Side-chain changes in a minibinder modelled against a heptose bisphosphate phosphatase

Target, D,D-heptose 1,7-bisphosphate phosphatase from an Acidobacteriota bacterium: MNRALFLDRDGVLDALVHYADGWGAPRTPAELRLLPGVRDAVARAAHNGWSIFVISNQPDAAKGYTTRESLQAVHAELLEQLDGAPIREFFYCFHRAEDRCECRKPEPFFVLEAAKKYAIDRGASWFVGDVDTDVEAGRRAGCRTALLEYPHSSSKRGAQKPDLICRDLDHFVRTLIGQPSSNGSQSQD

Starting binder, 65 residues: MPREYDPELERHYRALQRILVRKLKKLKENGTEEEREKVRKLLWDVVIEGNGGVPYSKLTPEDLE

The two are predicted to dock like this:
Amino acid sequence: MNRALFLDRDGVLDALVHYADGWGAPRTPAELRLLPGVRDAVARAAHNGWSIFVISNQPDAAKGYTTRESLQAVHAELLEQLDGAPIREFFYCFHRAEDRCECRKPEPFFVLEAAKKYAIDRGASWFVGDVDTDVEAGRRAGCRTALLEYPHSSSKRGAQKPDLICRDLDHFVRTLIGQPSSNGSQSQD
Amino acid sequence: MPREYDPELERHYRALQRILVRKLKKLKENGTEEEREKVRKLLWDVVIEGNGGVPYSKLTPEDLE
């Protein structure tokens, strides 16, 4: 059975954008910015035998804030900035919360689909996100959970108990494989 | 039902994805928006085809419109 990292996109791989009504996902390719160390973190995890997936709720087109074409353009820009960092598959839910779909996080749907397709050991795998919804999705899927302390999502966390708290994806991956973080800290696990 | 996993097909789609990303980078310097949009759609279709189209099984084009 394979081990996986299930990563949220925004606040984990790329920065949130400040809009008039708060922080949200980039809506155009010009707004997409990878967070520091993300390419190397993804590559290092894959080199150490982890299969890497992205699971993201992307409701902004359904909410009328953007278009399907703009979501495609943001995805293409993300791939370009990742520059070959090995993401095995992307899973996007485009529903709003009020649509009550089966695939939107915190539902574990995409983790279960990936586990079936790629023979993933969910108990040996991690769900990594920056908000409580990610921790809940990982828990429902039977994964270990890591919560990243991304500054602009702090209002959306604190009610769930993750298995691990890290500063960012680079810190998490170094802790996972036992390498010192960029701040010189020892592995905490 | 999900398409059965095929590692050679996955390797093929990843190689094609790299080619398309390289093309998009070039078109940012010397292409039209229409040309860039075409490549973006191909990148999206490659991801969906490579993954058997599962991510959208619960959402139709009408759901986004």

The site comprised a target helix running through Gln72, His75, Ala76, Leu79 and Glu80, the neighbouring strand from Glu89 to Tyr92, the loop residues Arg88 and Phe94, and a second helix bearing Glu113, Lys117 and Tyr118. The starting binder met this surface with two helices and its terminal loops. All structures and binding outcomes reported here were computed, and none was measured. Each variant was made from, and compared with, the best design up to that point, called the baseline.

1. The Q17E, P55V variant, modelled with the target, was seemingly a far weaker binder. Gln17, in the binder's first helix, had rested against target Leu79, while Pro55, in the C-terminal loop, had only grazed target Phe110. The variant could not be placed reliably. A charge beside leucine and the loss of proline's rigidity were both plausible costs, but they were not separated.

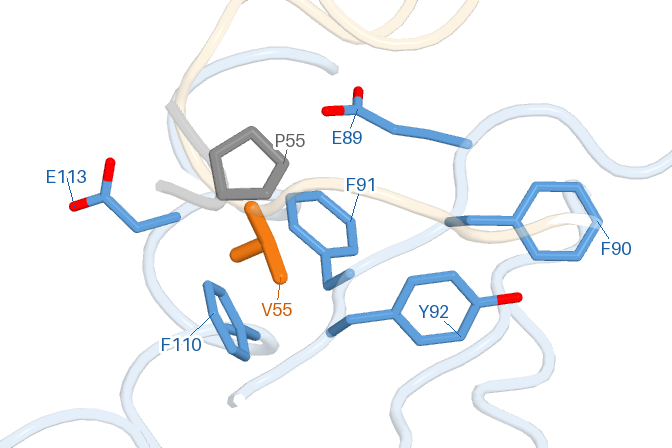
P55V, with the variant overlaid on the earlier pose near target Phe91, Phe110 and Glu113; the old side chain is gray, the new one orange and target residues blue. Each close-up shows one of several predicted models, with close polar atoms joined by dashes; only those that persist from model to model count as bonds in the text.

2. The E37Q variant's predicted binding outperformed the baseline. Glu37, in the binder's second helix, had made no stable contact. In a shifted pose, Gln37 lay against target Glu69 and hydrogen-bonded to target Gln72. The amide probably helped by removing a negative charge near Glu69 while supplying a hydrogen-bond donor. This variant became the baseline.

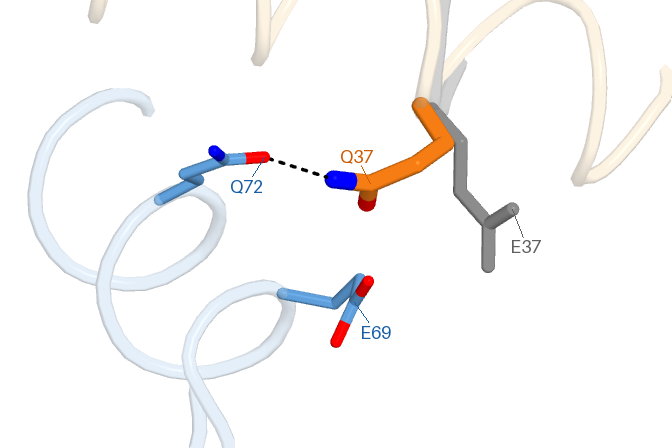
E37Q beside target Glu69 and Gln72.

3. Y5F was assessed, and the binder was predicted to underperform the baseline. Tyr5, in the binder's N-terminal loop, had hydrogen-bonded to target Arg88 and leaned on Lys117 and Tyr118. Phe5 kept only the Tyr118 contact, which suggested that the hydroxyl helped anchor this loop. The pose moved and binder Ile48 formed backbone hydrogen bonds with target Phe90 and Tyr92, evidently without making up the loss.

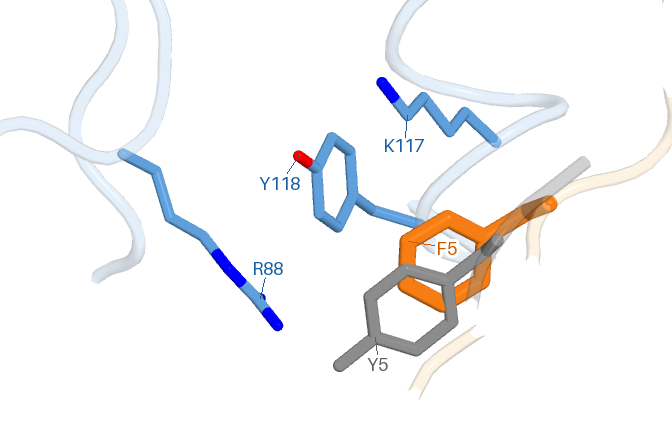
Y5F with target Arg88, Lys117 and Tyr118.

4. With R14E and I48T on the binder, predicted binding fell far below the baseline. Arg14, in the first helix, had hydrogen-bonded to the backbone of target Ile87; Glu14 formed a salt bridge with target Arg88 instead. Ile48, just past the second helix, had only brushed target Tyr92, whereas Thr48 hydrogen-bonded to Glu89 and to the backbone of Phe90 and Tyr92. The pose shifted and binder Tyr5 lost its bond to Arg88. The largely favourable-looking contacts did not explain so large a drop.

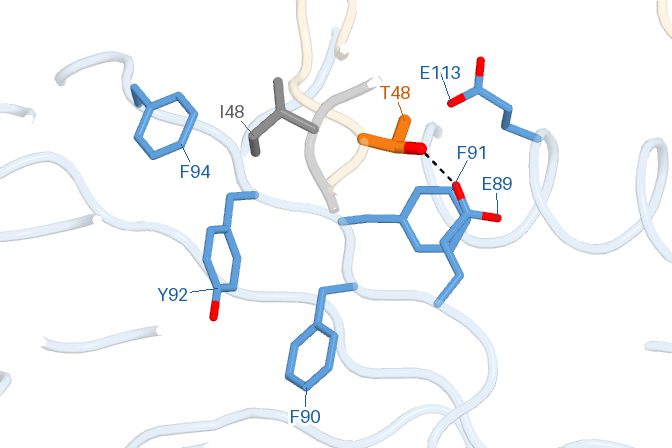
I48T alongside target Glu89 to Tyr92 and Phe94.

5. The V21G variant was seemingly a weaker binder in the model. Val21, in the binder's first helix, had sat against target Glu80. Gly21 made no lasting contact, and binder Leu43 also lost touch with target Ala76. Glycine removes packing surface and tends to destabilise helices, and either effect could have loosened the fit.

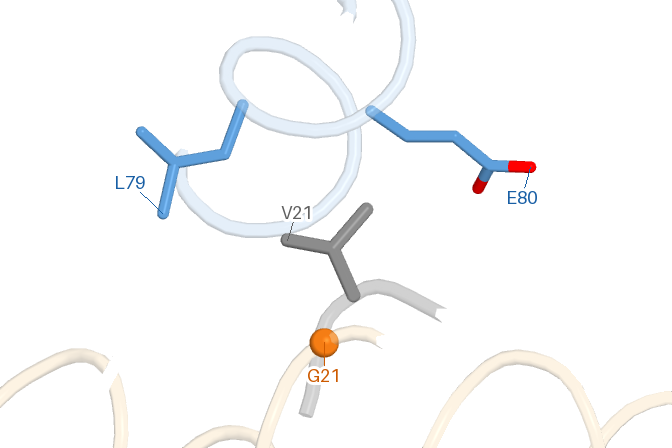
V21G opposite target Leu79 and Glu80.

6. The E10V variant's computed binding underperformed the baseline. Glu10, in the binder's first helix, had lain against target Arg88 and formed a salt bridge with it. Val10, short and uncharged, held no target residue. The pose moved and the bond from binder Tyr5 to Arg88 disappeared too, suggesting that Glu10 and Tyr5 secured this arginine together.

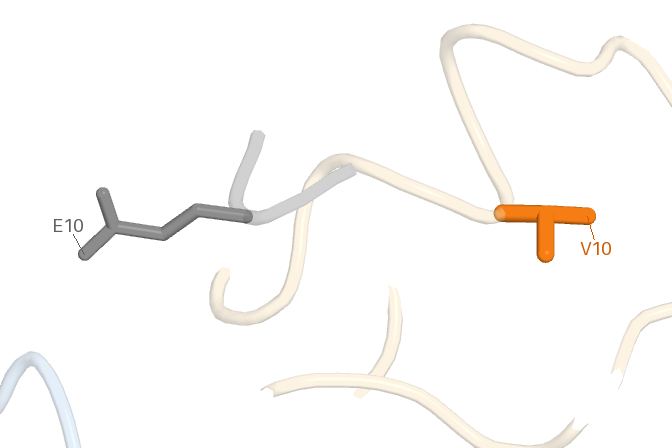
E10V, with the earlier binder overlaid on the new pose and no target residue near enough to draw.

7. R3W and V21Y were assessed together, and the binder was predicted to underperform the baseline by a wide margin. Arg3, in the binder's N-terminal loop, had scarcely reached target Lys117, and Val21 had contacted target Glu80. No dependable complex emerged. Tyrosine may have been too large for the space that valine filled, although a cost from the tryptophan could not be excluded.

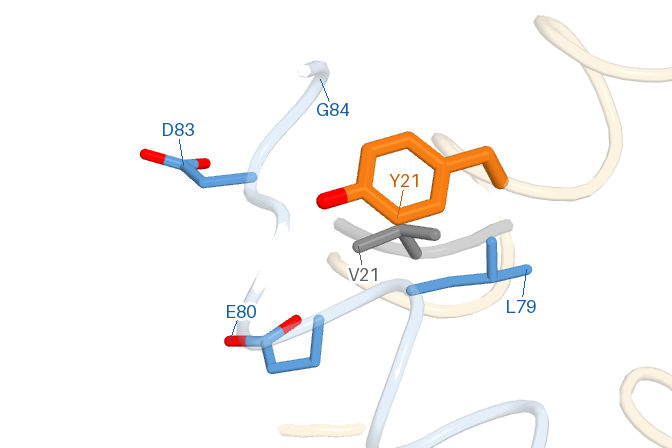
V21Y near target Leu79, Glu80 and Asp83.

8. With E10H and V47I on the binder, predicted binding was down sharply from the baseline. Glu10 had paired with target Arg88, and Val47, at the end of the second helix, had fitted against target His75 and Phe90. The model found no convincing arrangement for the variant. Histidine could not supply the negative charge, and isoleucine may have crowded the target strand, but their shares of the loss were unknown.

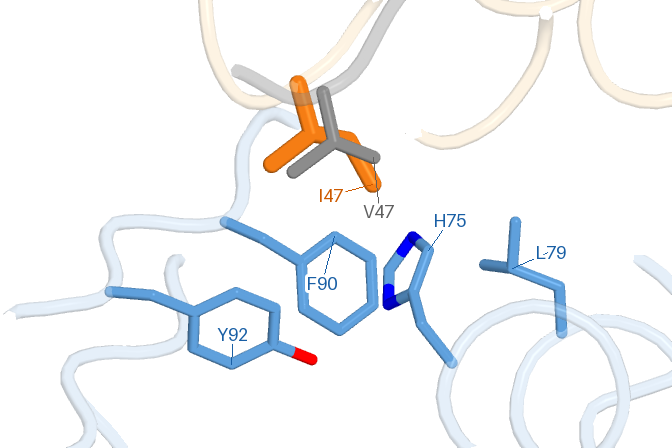
V47I among target His75, Leu79, Phe90 and Tyr92.

9. The modelled R40L variant was seemingly a far weaker binder. Arg40, in the binder's second helix, had lain across target Ala73 and Ala76, and with leucine there the binder's position became uncertain. Although alanines might seem to invite a hydrophobic partner, this shallow patch apparently suited arginine's long, flexible chain and charged tip better than a short, branched one.

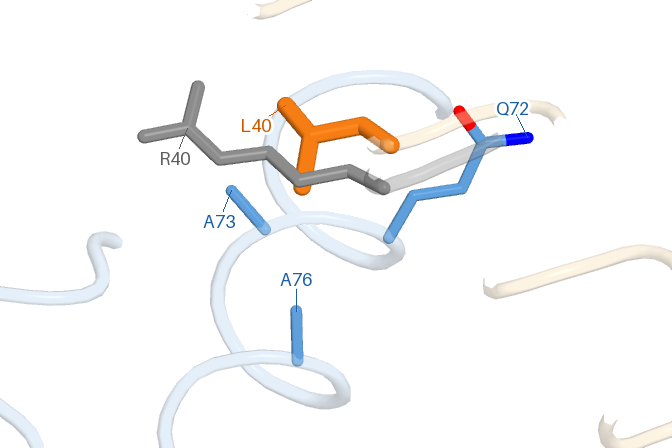
R40L facing target Gln72, Ala73 and Ala76.

10. The K28R variant's predicted binding paralleled the baseline. Lys28, in the binder's first helix, had formed salt bridges with target Glu77 and Glu80, and Arg28 kept both. Packing was redistributed, with binder Val21 reaching target Leu79 and binder Leu24 reaching Glu80. Either positive side chain appeared to serve, and the baseline retained lysine.

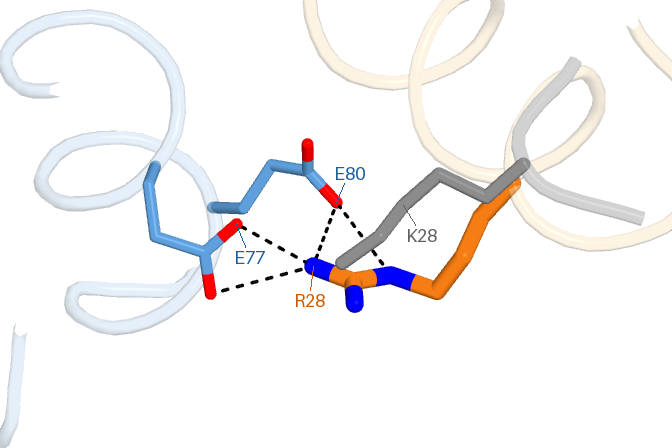
K28R with target Glu77 and Glu80.

11. V47S and E49N were assessed together, and the binder was predicted to outperform the baseline by a wide margin. Val47 had made packing contacts with target His75 and Phe90; Ser47 hydrogen-bonded to His75 and paired its backbone with that of Phe90. Glu49, in the following loop, had lacked a stable partner, whereas Asn49 hydrogen-bonded to the backbone of target Phe90 and Tyr92. In the shifted pose, binder Gly50 bonded to target Glu89, Gln37 to the backbone of Glu69, and Thr60 met Phe94, while Gln17 left Leu79. A smaller residue at 47 and a neutral one at 49 may have let the loop settle along the strand's edge. Neither was tested alone, and both entered the baseline.

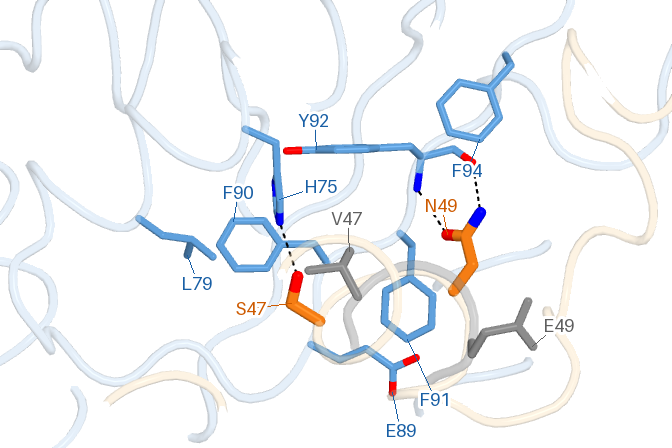
V47S and E49N beside target His75 and the strand from Glu89 to Tyr92.

12. With R3E on the binder, predicted binding was level with the baseline. Neither Arg3 nor Glu3 engaged the target consistently, which probably explained why this loop position tolerated a charge reversal. Binder Thr60 lost its contact with target Phe94 at no evident cost. The change was not kept.

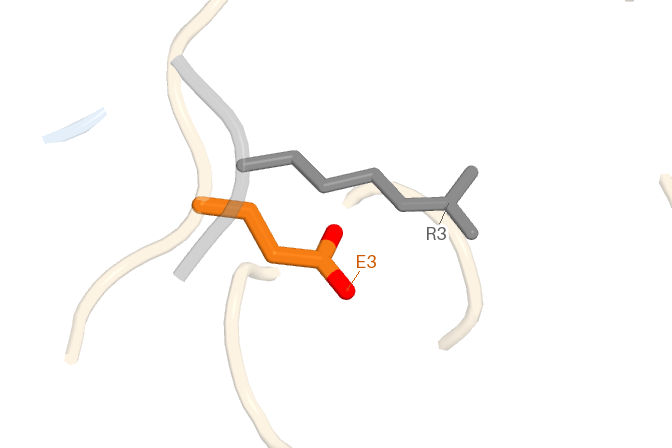
R3E, with no target residue close enough to be shown.

13. The R14Y, R40L variant, modelled with the target, was seemingly a far weaker binder. Binder Arg14 had only skimmed target Pro86, Ile87 and Arg88, while Arg40 had covered target Gln72, Ala73 and Ala76. No trustworthy placement was obtained. R40L alone had behaved similarly on an earlier baseline, so it may have been sufficient to cause this result.

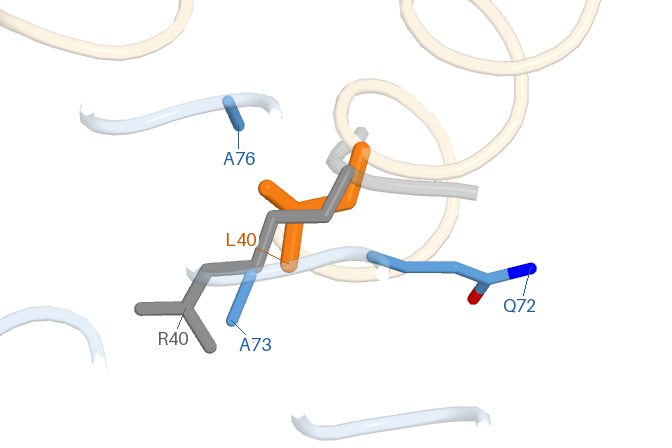
R40L next to target Gln72, Ala73 and Ala76.

14. The K41F, E62D variant's computed binding fell well short of the baseline. Lys41, in the binder's second helix, had rested on target Gln72, which Phe41 hardly reached. Position 62, in the binder's tail, had no regular partner before or after, and binder Gln37 lost its bond to the backbone of target Glu69. An aromatic ring may have suited this polar edge poorly, but these modest differences did not account for the size of the decline.

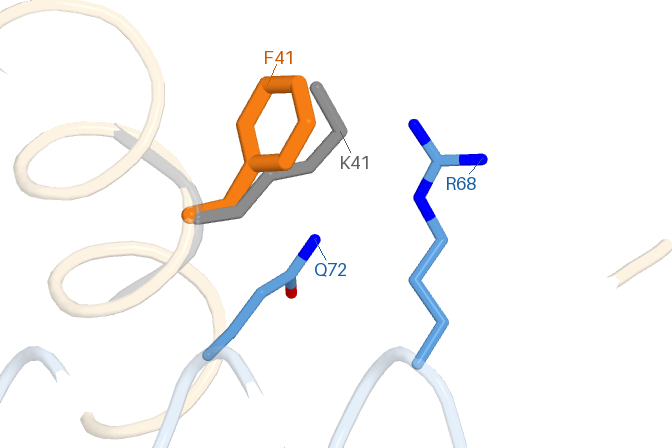
K41F near target Arg68 and Gln72.

15. R14Y was assessed alone, and the binder was predicted to underperform the baseline. Tyr14 settled against target Pro86, which Arg14 had only grazed. However, the hydrogen bonds from binder Tyr5 to target Arg88 and from binder Gln37 to target Glu69 were lost, as was the contact of binder Asn51 with target Glu89. The ring seemed to gain local packing at the expense of the wider fit.

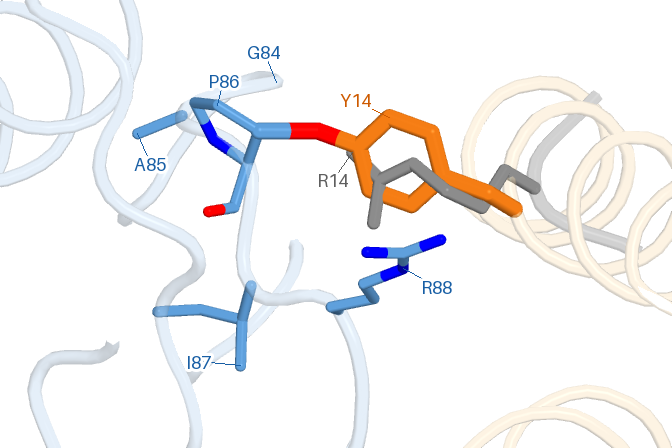
R14Y beside the target loop from Gly84 to Arg88.

16. With P2F and W44L on the binder, predicted binding dropped steeply from the baseline. Pro2, near the N-terminus, had no settled contact. Trp44, in the second helix, had nestled among target Leu71, Gln72, His75, Tyr92 and Phe94. The variant could not be docked with confidence. Leucine probably could not fill the space occupied by the broad indole ring, though that change was not isolated.

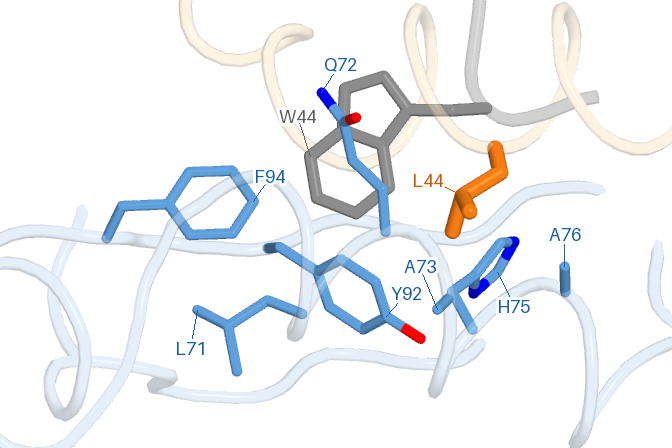
W44L among target Leu71, Gln72, His75, Tyr92 and Phe94.

17. The modelled P2F, K41E variant was seemingly no different from the baseline as a binder. Unlike Pro2, Phe2 lay against target Phe109, Phe110 and Glu113, while Glu41 largely gave up the contact of Lys41 with target Gln72. Binder Tyr56 reached target Arg68 and Leu59 engaged Phe94, but Ile48 left Phe94 and Gln37 lost its bond to the Glu69 backbone. Gains and losses may have cancelled, and neither change was kept. The tolerance of Phe2 here pointed to W44L as the likelier cause of the preceding result.

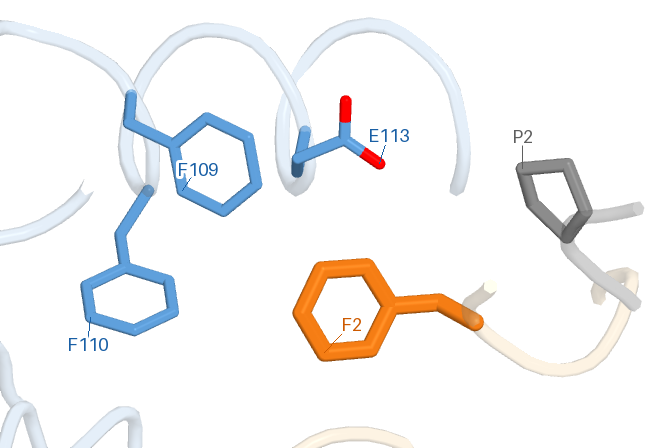
P2F near target Phe109, Phe110 and Glu113, with the earlier binder overlaid on the new pose.

The best design overall was variant 11, carrying E37Q, V47S and E49N. Its interface was modelled with confidence, and its predicted binding was far stronger than that of the starting binder.

Final binder: MPREYDPELERHYRALQRILVRKLKKLKENGTEEERQKVRKLLWDVSINGNGGVPYSKLTPEDLE

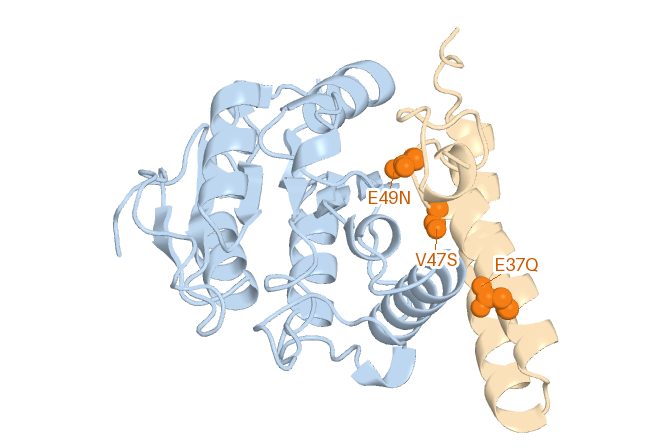
The whole final complex, with the target pale blue, the binder pale orange and the side chains that differ from the start as orange spheres.

Against this target, the predictions favoured a hydrophobic centre with well-matched polar groups around it. Binder Trp44 supplied a large aromatic ring between target His75, Tyr92 and Phe94, flanked by binder Leu43 and Ile48. Along the target helix, the preferred binder residues were a neutral amide at 37 near Glu69 and Gln72, arginine at 40 over Ala73 and Ala76, a compact valine at 21 against Glu80, and lysine or arginine at 28 for Glu77 and Glu80. Target Arg88 was best served by an acid at binder position 10 and the hydroxyl of Tyr5. At the target strand, the small polar pair Ser47 and Asn49 was favoured, with backbone hydrogen bonds to Phe90 and Tyr92.

The predictions disfavoured removing the binder's partners for Arg88, and placing glycine at 21, leucine at 40 or tyrosine at 14. Shrinking Trp44, enlarging position 21 or 47, and putting an aromatic ring at 41 were also suspect, though each was seen only alongside another change. New contacts alone were a poor guide, since several variants gained them with no predicted benefit while established hydrogen bonds were lost elsewhere.